The target is a bacterial SnoaL-like domain-containing protein.

Target sequence: MSKLSRQQLIDLAVNDYFGNVDKKNMDAVLATCHADCAVTIQTDHLTHSGIDGIRRMFENLFAGFEEIWHGDFEVTADPENQTVSARFNVRLKDAQGRETRLSNCNFWYVEDGKFRRYYVFMSGENVLR

Starting binder sequence: QLAEVLSPERVAAAENLIRYFRREVEKEDGSGGEEAIRRGLEVARNLFPDPEEAAVVMEAVRRALEAALRRARAR

All structures and effects on binding described here were computed, not observed in an experiment.

## Round 1: E9D+R19Q+R39K

E9D+R19Q+R39K was predicted to bind more weakly than the starting design, which remained the current lead. Binder E9 had formed a salt bridge with target R98, and binder R39 another with target E59, while binder R19 only grazed target E66. The variant could not be placed reliably on the target. Both bridging residues kept their charge but became shorter, so reach may have mattered.

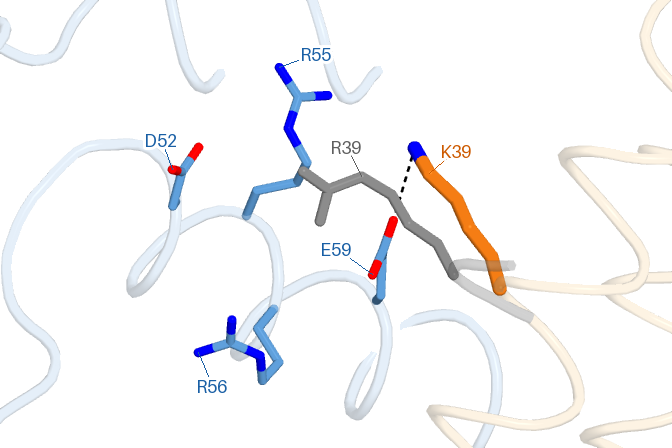
R39K is shown with the old side chain in gray, the new one in orange, and target D52, R55, R56 and E59 in blue. Only one of the repeated predictions is pictured each time, with dashes for its possible hydrogen bonds; some don't hold up in repeat predictions, and the text doesn't count them.

## Round 2: Y20F+E42Y

Weaker binding was also predicted for Y20F+E42Y. Binder Y20 had rested against target K24 and F62, and binder E42 had paired with target R56. The swaps removed a hydroxyl at one site and a negative charge at the other, but no dependable model of the complex emerged to distinguish their effects.

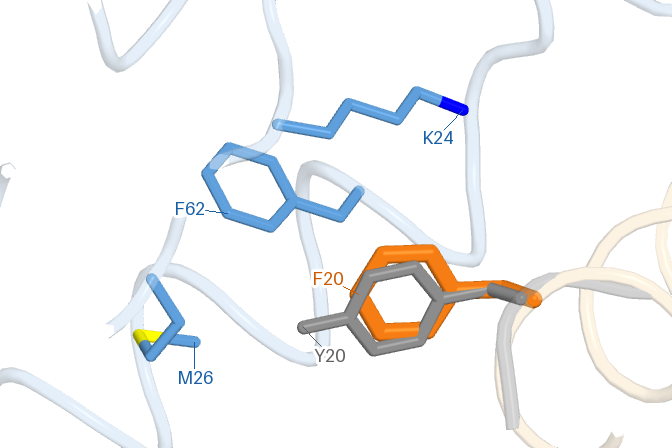
Y20F is overlaid on the earlier pose beside target K24, M26 and F62.

## Round 3: N46D+L47Q+V56A

N46D+L47Q+V56A was predicted to bind more tightly and became the current lead. On binder helix 2, N46 had only brushed the target, whereas D46 formed a salt bridge with target R56. Binder Q47 traded leucine's packing against target N60 and A63 for a hydrogen bond to the backbone of N60. Binder position 56 made no lasting contact, so the new polar interactions are the likelier explanation.

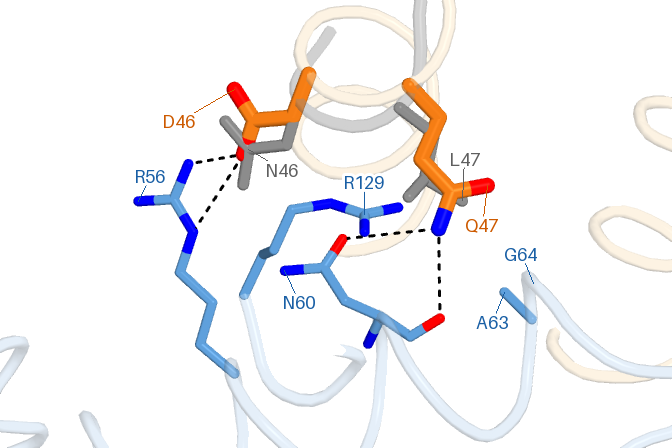
L47Q and N46D appear with target R56, N60, A63, G64 and R129.

## Round 4: L17F+R39L

With L17F+R39L, the design was predicted to bind much more weakly. Binder L17 had sat against target A63, and binder R39 had bridged to target E59. No trustworthy pose was found. Leucine cannot form that bridge and phenylalanine may have crowded the alanine, so either swap could be responsible.

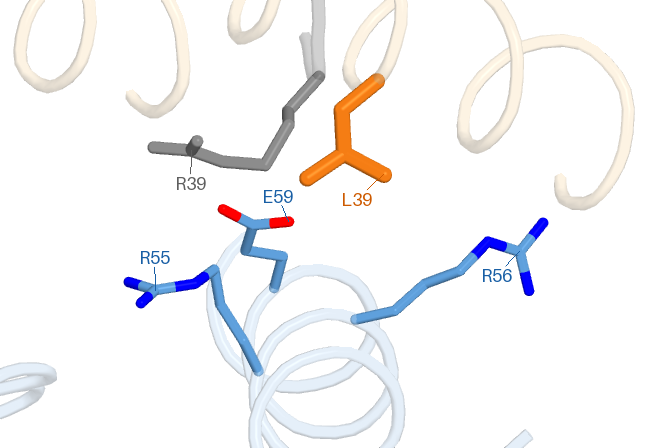
R39L is shown near target R55, R56 and E59.

## Round 5: A13K+S31A

A13K+S31A gave tighter predicted binding and was carried forward. Binder position 13 skimmed target A63 and A95 both before and after, and the loop residue at binder position 31 had no steady partner. Binder E9 gained packing against target R98, which suggests an indirect effect.

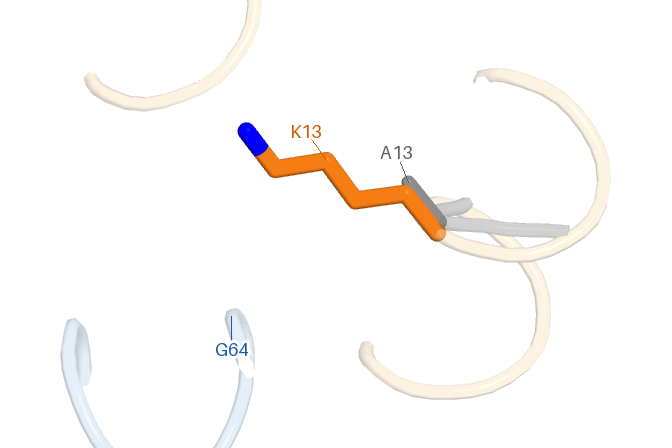
A13K is shown with target G64.

## Round 6: Q1S+E35D+E42D

Q1S+E35D+E42D was predicted to bind more weakly. Binder positions 1 and 35 lay off the interface. The shorter D42 still leaned on target R56 but lost the salt bridge. Elsewhere, binder Y20 lost its packing with target K24, and binder E24 came near the like-charged target E59. Any of these shifts could have contributed.

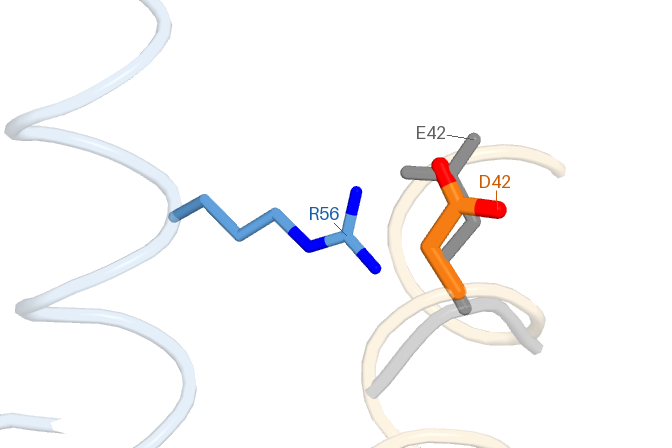
E42D is shown beside target R56.

## Round 7: E42Y

On its own, E42Y weakened predicted binding. The tyrosine lay against target R56 in place of the salt bridge, and binder V43 lost its packing with target E59. An aromatic ring was apparently a poor substitute for an acid beside this arginine.

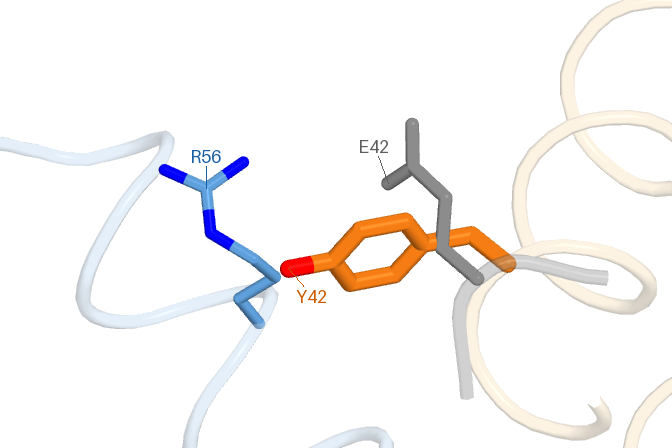
E42Y is shown beside target R56.

## Round 8: A12M+R19A

The helix 1 pair A12M+R19A was predicted to bind far more weakly. Binder A12 had lightly touched target A95 and Q96, as binder R19 had target E66. Such faint contacts do not explain so large a loss, and the variant had no reliable pose, although methionine may have been too bulky for the target's loop.

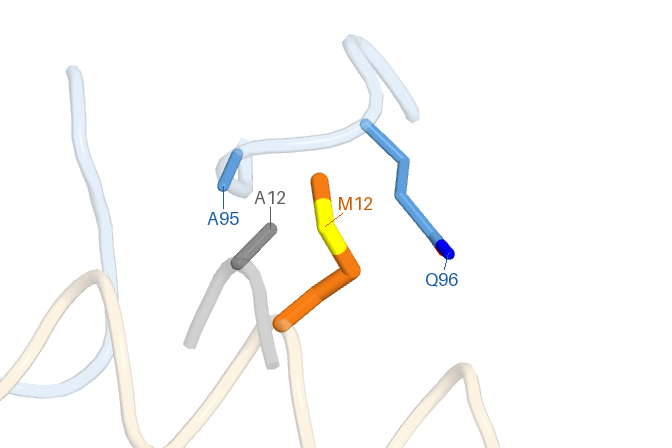
A12M appears with target A95 and Q96.

## Round 9: A36V+E42D

A36V+E42D left predicted binding about the same, and the current lead was retained. Binder V36 made no steady contact, while D42 gave up the salt bridge and merely grazed target R56. A bridge between binder K27 and target D27 also disappeared. The contacts do not reveal what offset these losses.

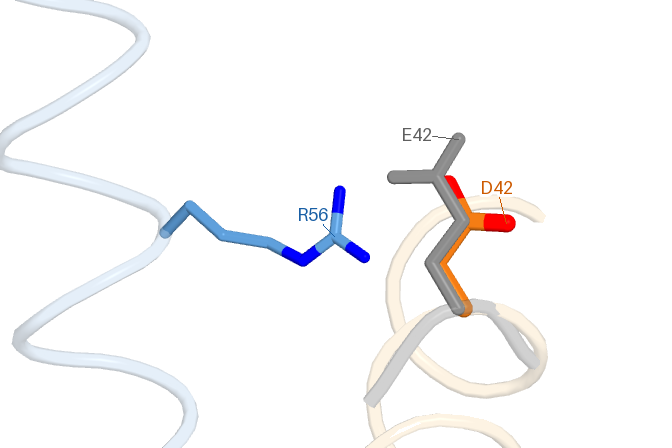
E42D is drawn with target R56.

## Round 10: N16A+E35D+E42D

N16A+E35D+E42D was predicted to bind more tightly and took over as the current lead. Binder N16 had hydrogen-bonded to the backbone of target F62, A63 and F65, whereas alanine made only glancing contacts. Binder D42 replaced its salt bridge to target R56 with packing and a backbone hydrogen bond, and binder D35 stayed off the interface. Binder Y20 took over from L17 in packing against target A63, and binder D46 settled against target N60.

Round 6 had combined the same two aspartates with Q1S instead. The contrast hints that a small residue at position 16 let the helices seat better, though it does not isolate N16A.

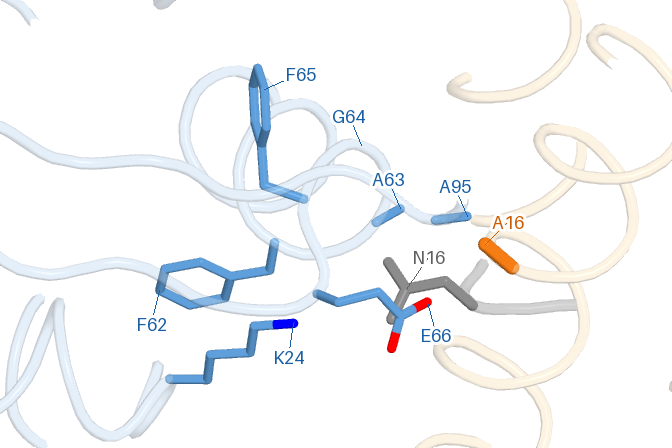
N16A is shown among target K24, F62, A63, G64, F65, E66 and A95.

## Round 11: E9R+D46N

Predicted binding fell sharply with E9R+D46N. Binder R9 gained a salt bridge to target D94 but pressed against the like-charged target R98. Binder D46 had bridged to target R56 and hydrogen-bonded to target N60, and the neutral N46 did neither. Repulsion and lost attraction may both have played a part.

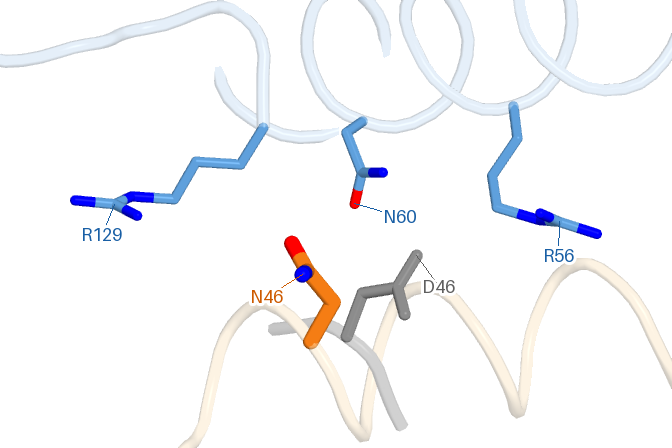
D46N appears with target R56, N60 and R129.

## Round 12: Y20L+R39K

Y20L+R39K was predicted to bind much more weakly. Binder Y20 had covered target F62 and A63, while binder R39 had paired with target E59. The variant's placement was uncertain. Leucine lacks the broad ring and lysine the flat guanidinium group, so preserving hydrophobicity and charge was apparently not enough.

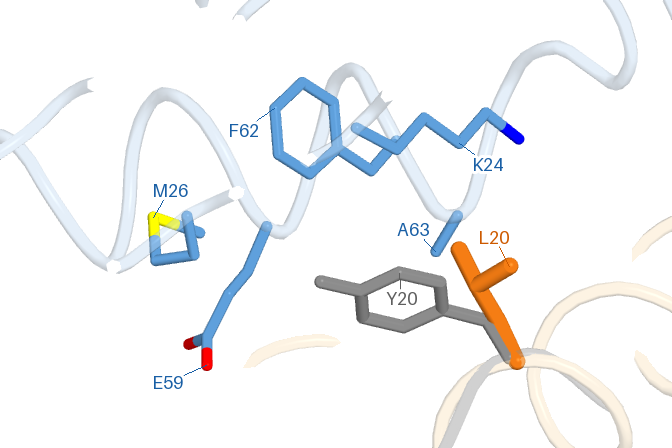
Y20L is overlaid on the earlier pose near target K24, M26, E59, F62 and A63.

## Round 13: Q1G+D46N

Q1G+D46N also led to far weaker predicted binding. Binder N46 kept a hydrogen bond to target N60 and added one to the backbone of target R129, but lost the salt bridge to target R56. Since binder position 1 had no steady contact, the missing charge is the likelier cause.

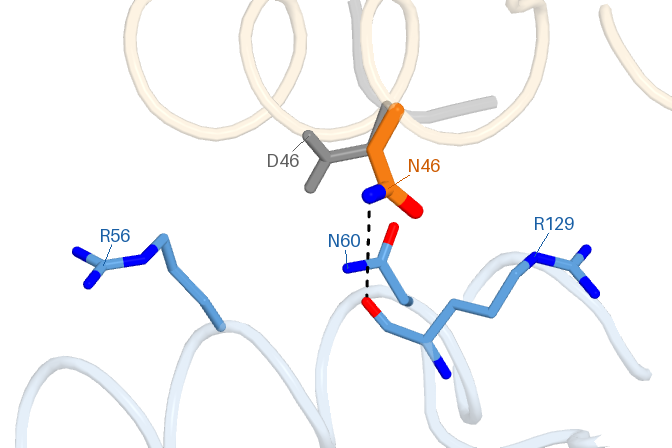
D46N is drawn with target R56, N60 and R129.

## Round 14: A36V

A36V alone was predicted to bind more tightly and joined the current lead. Neither residue made steady contact with the target, but binder R39, about one turn along helix 2, gained packing against target R55. The larger valine may have adjusted how that helix sat.

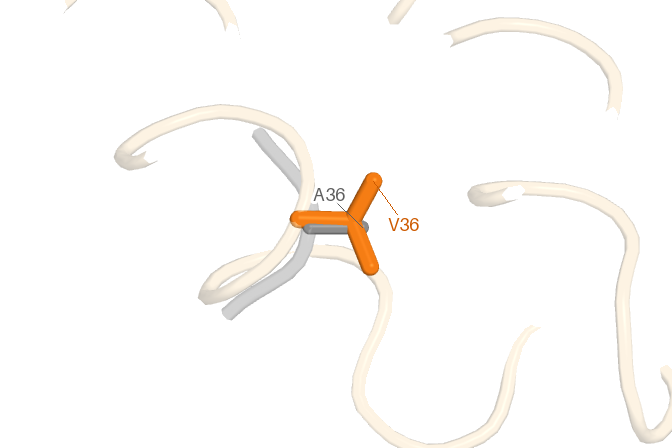
A36V is shown with no target residue close enough to draw.

## Round 15: Y20I+D46H

For Y20I+D46H, the prediction was much weaker binding. The swaps removed both the ring that lay on target F62 and A63 and the acid that engaged target R56 and N60. No convincing pose remained, and the cost of each swap could not be separated.

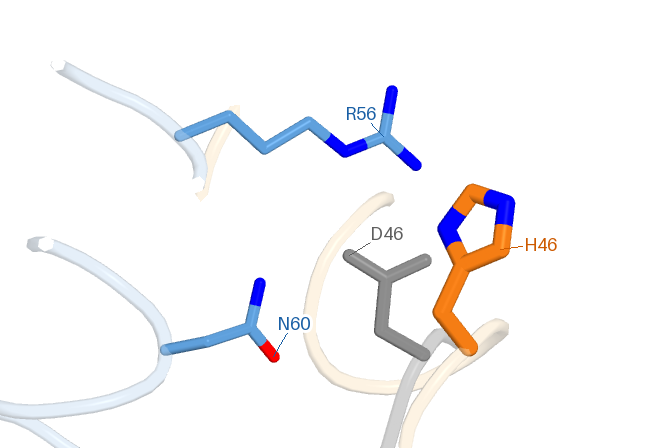
D46H is overlaid on the earlier pose beside target R56 and N60.

## Round 16: D46N+Q47F+D50K

D46N+Q47F+D50K was predicted to bind more weakly. Binder F47 spread over target N60, A63 and G64 at the cost of glutamine's hydrogen bond to the target backbone. Binder N46 lost the bridge to target R56, and binder K50 had no steady partner. The added packing apparently did not make up for the lost polar contacts.

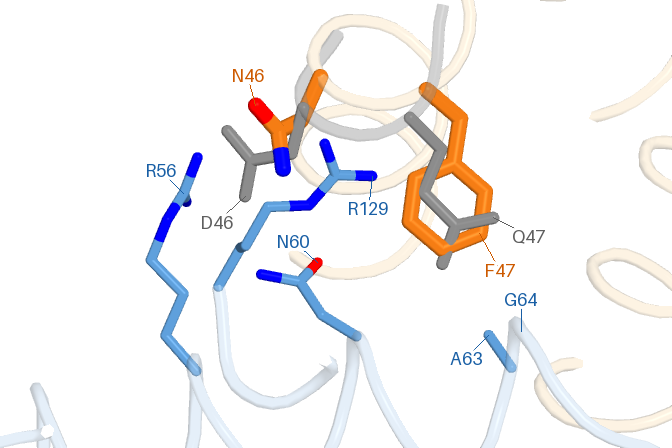
Q47F and D46N appear with target R56, N60, A63, G64 and R129.

## Round 17: L17S

The single swap L17S reduced predicted affinity. Leucine had packed against target A63, which serine scarcely reached. That alanine's methyl group seems to favor a nonpolar partner long enough to meet it.

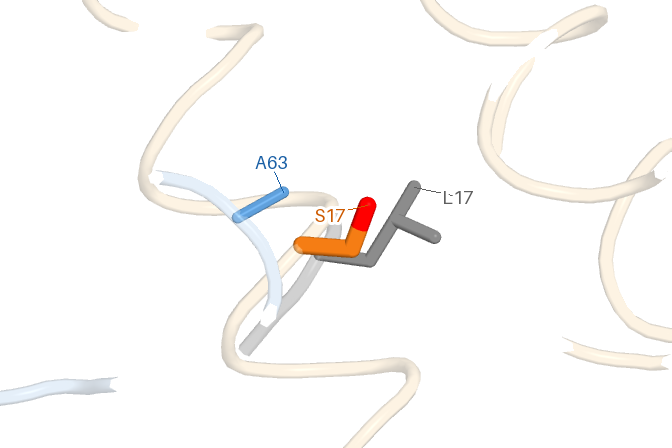
L17S is shown beside target A63.

## Round 18: A54F+M58K

A54F+M58K was predicted to bind more tightly and became the current lead. Both positions lay on binder helix 3, without steady target contact before or after. Binder D42 regained a backbone hydrogen bond to target R56, but the contacts do not show how the swaps brought this about.

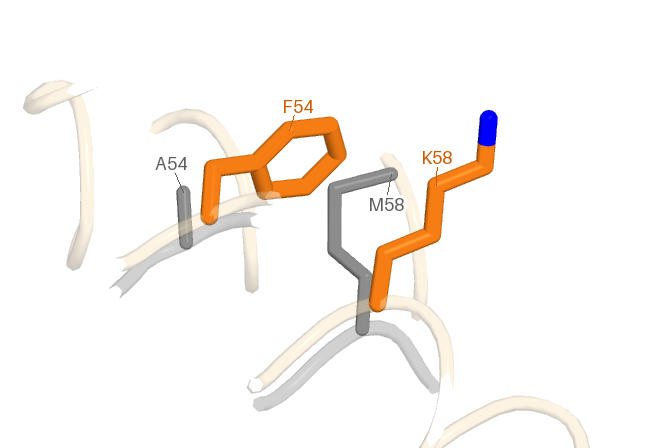
A54F and M58K are shown with no target residue close enough to draw.

## Round 19: L17F+V43E+D46N

L17F+V43E+D46N was predicted to bind far more weakly. Binder V43 had nestled against target E59 and N60, so glutamate there probably put two acids side by side. The other swaps enlarged the residue facing target A63 and removed the charge facing target R56. With no reliable pose, these explanations remain tentative.

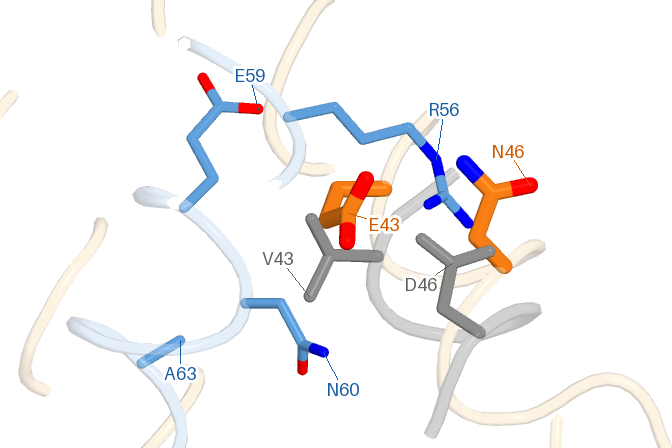
V43E and D46N appear with target R56, E59, N60 and A63.

## The final design and what the target wants

The best design was that of round 18, which was predicted to bind far more tightly than the start. It carried A13K+N16A+S31A+E35D+A36V+E42D+N46D+L47Q+A54F+V56A+M58K.

Final binder sequence: QLAEVLSPERVAKAEALIRYFRREVEKEDGAGGEDVIRRGLDVARDQFPDPEEFAAVKEAVRRALEAALRRARAR

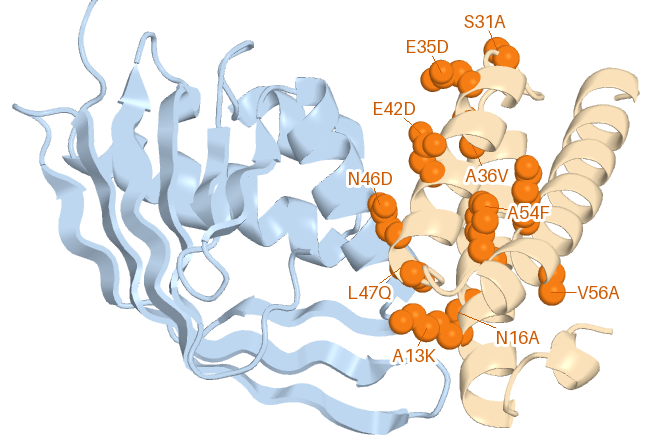
The final complex shows the target in pale blue and the binder in pale orange, with side chains that differ from the start as orange spheres.

The predictions favor a binder that matches the target's helical stretch from R55 to G64. On binder helix 2, that means an aspartate at 46 for target R56 and N60, an arginine at 39 for target E59, and a compact nonpolar valine at 43 between them. A glutamine at binder position 47 can reach the backbone of target N60, and an acid at 42 suits target R56, with its preferred length depending on the accompanying swaps.

On binder helix 1, they favor tyrosine at 20 against target F62 and A63, leucine at 17 against target A63, and probably small residues at 12 and 16. Swaps outside the interface, such as A36V and A54F+M58K, can also improve predicted binding.

Single swaps argue against serine at binder position 17 and tyrosine at 42. Combined swaps argue most consistently against removing the charge at 46, and less directly against replacing Y20 or R39, adding bulk at 12 or 17, or placing an acid at 43.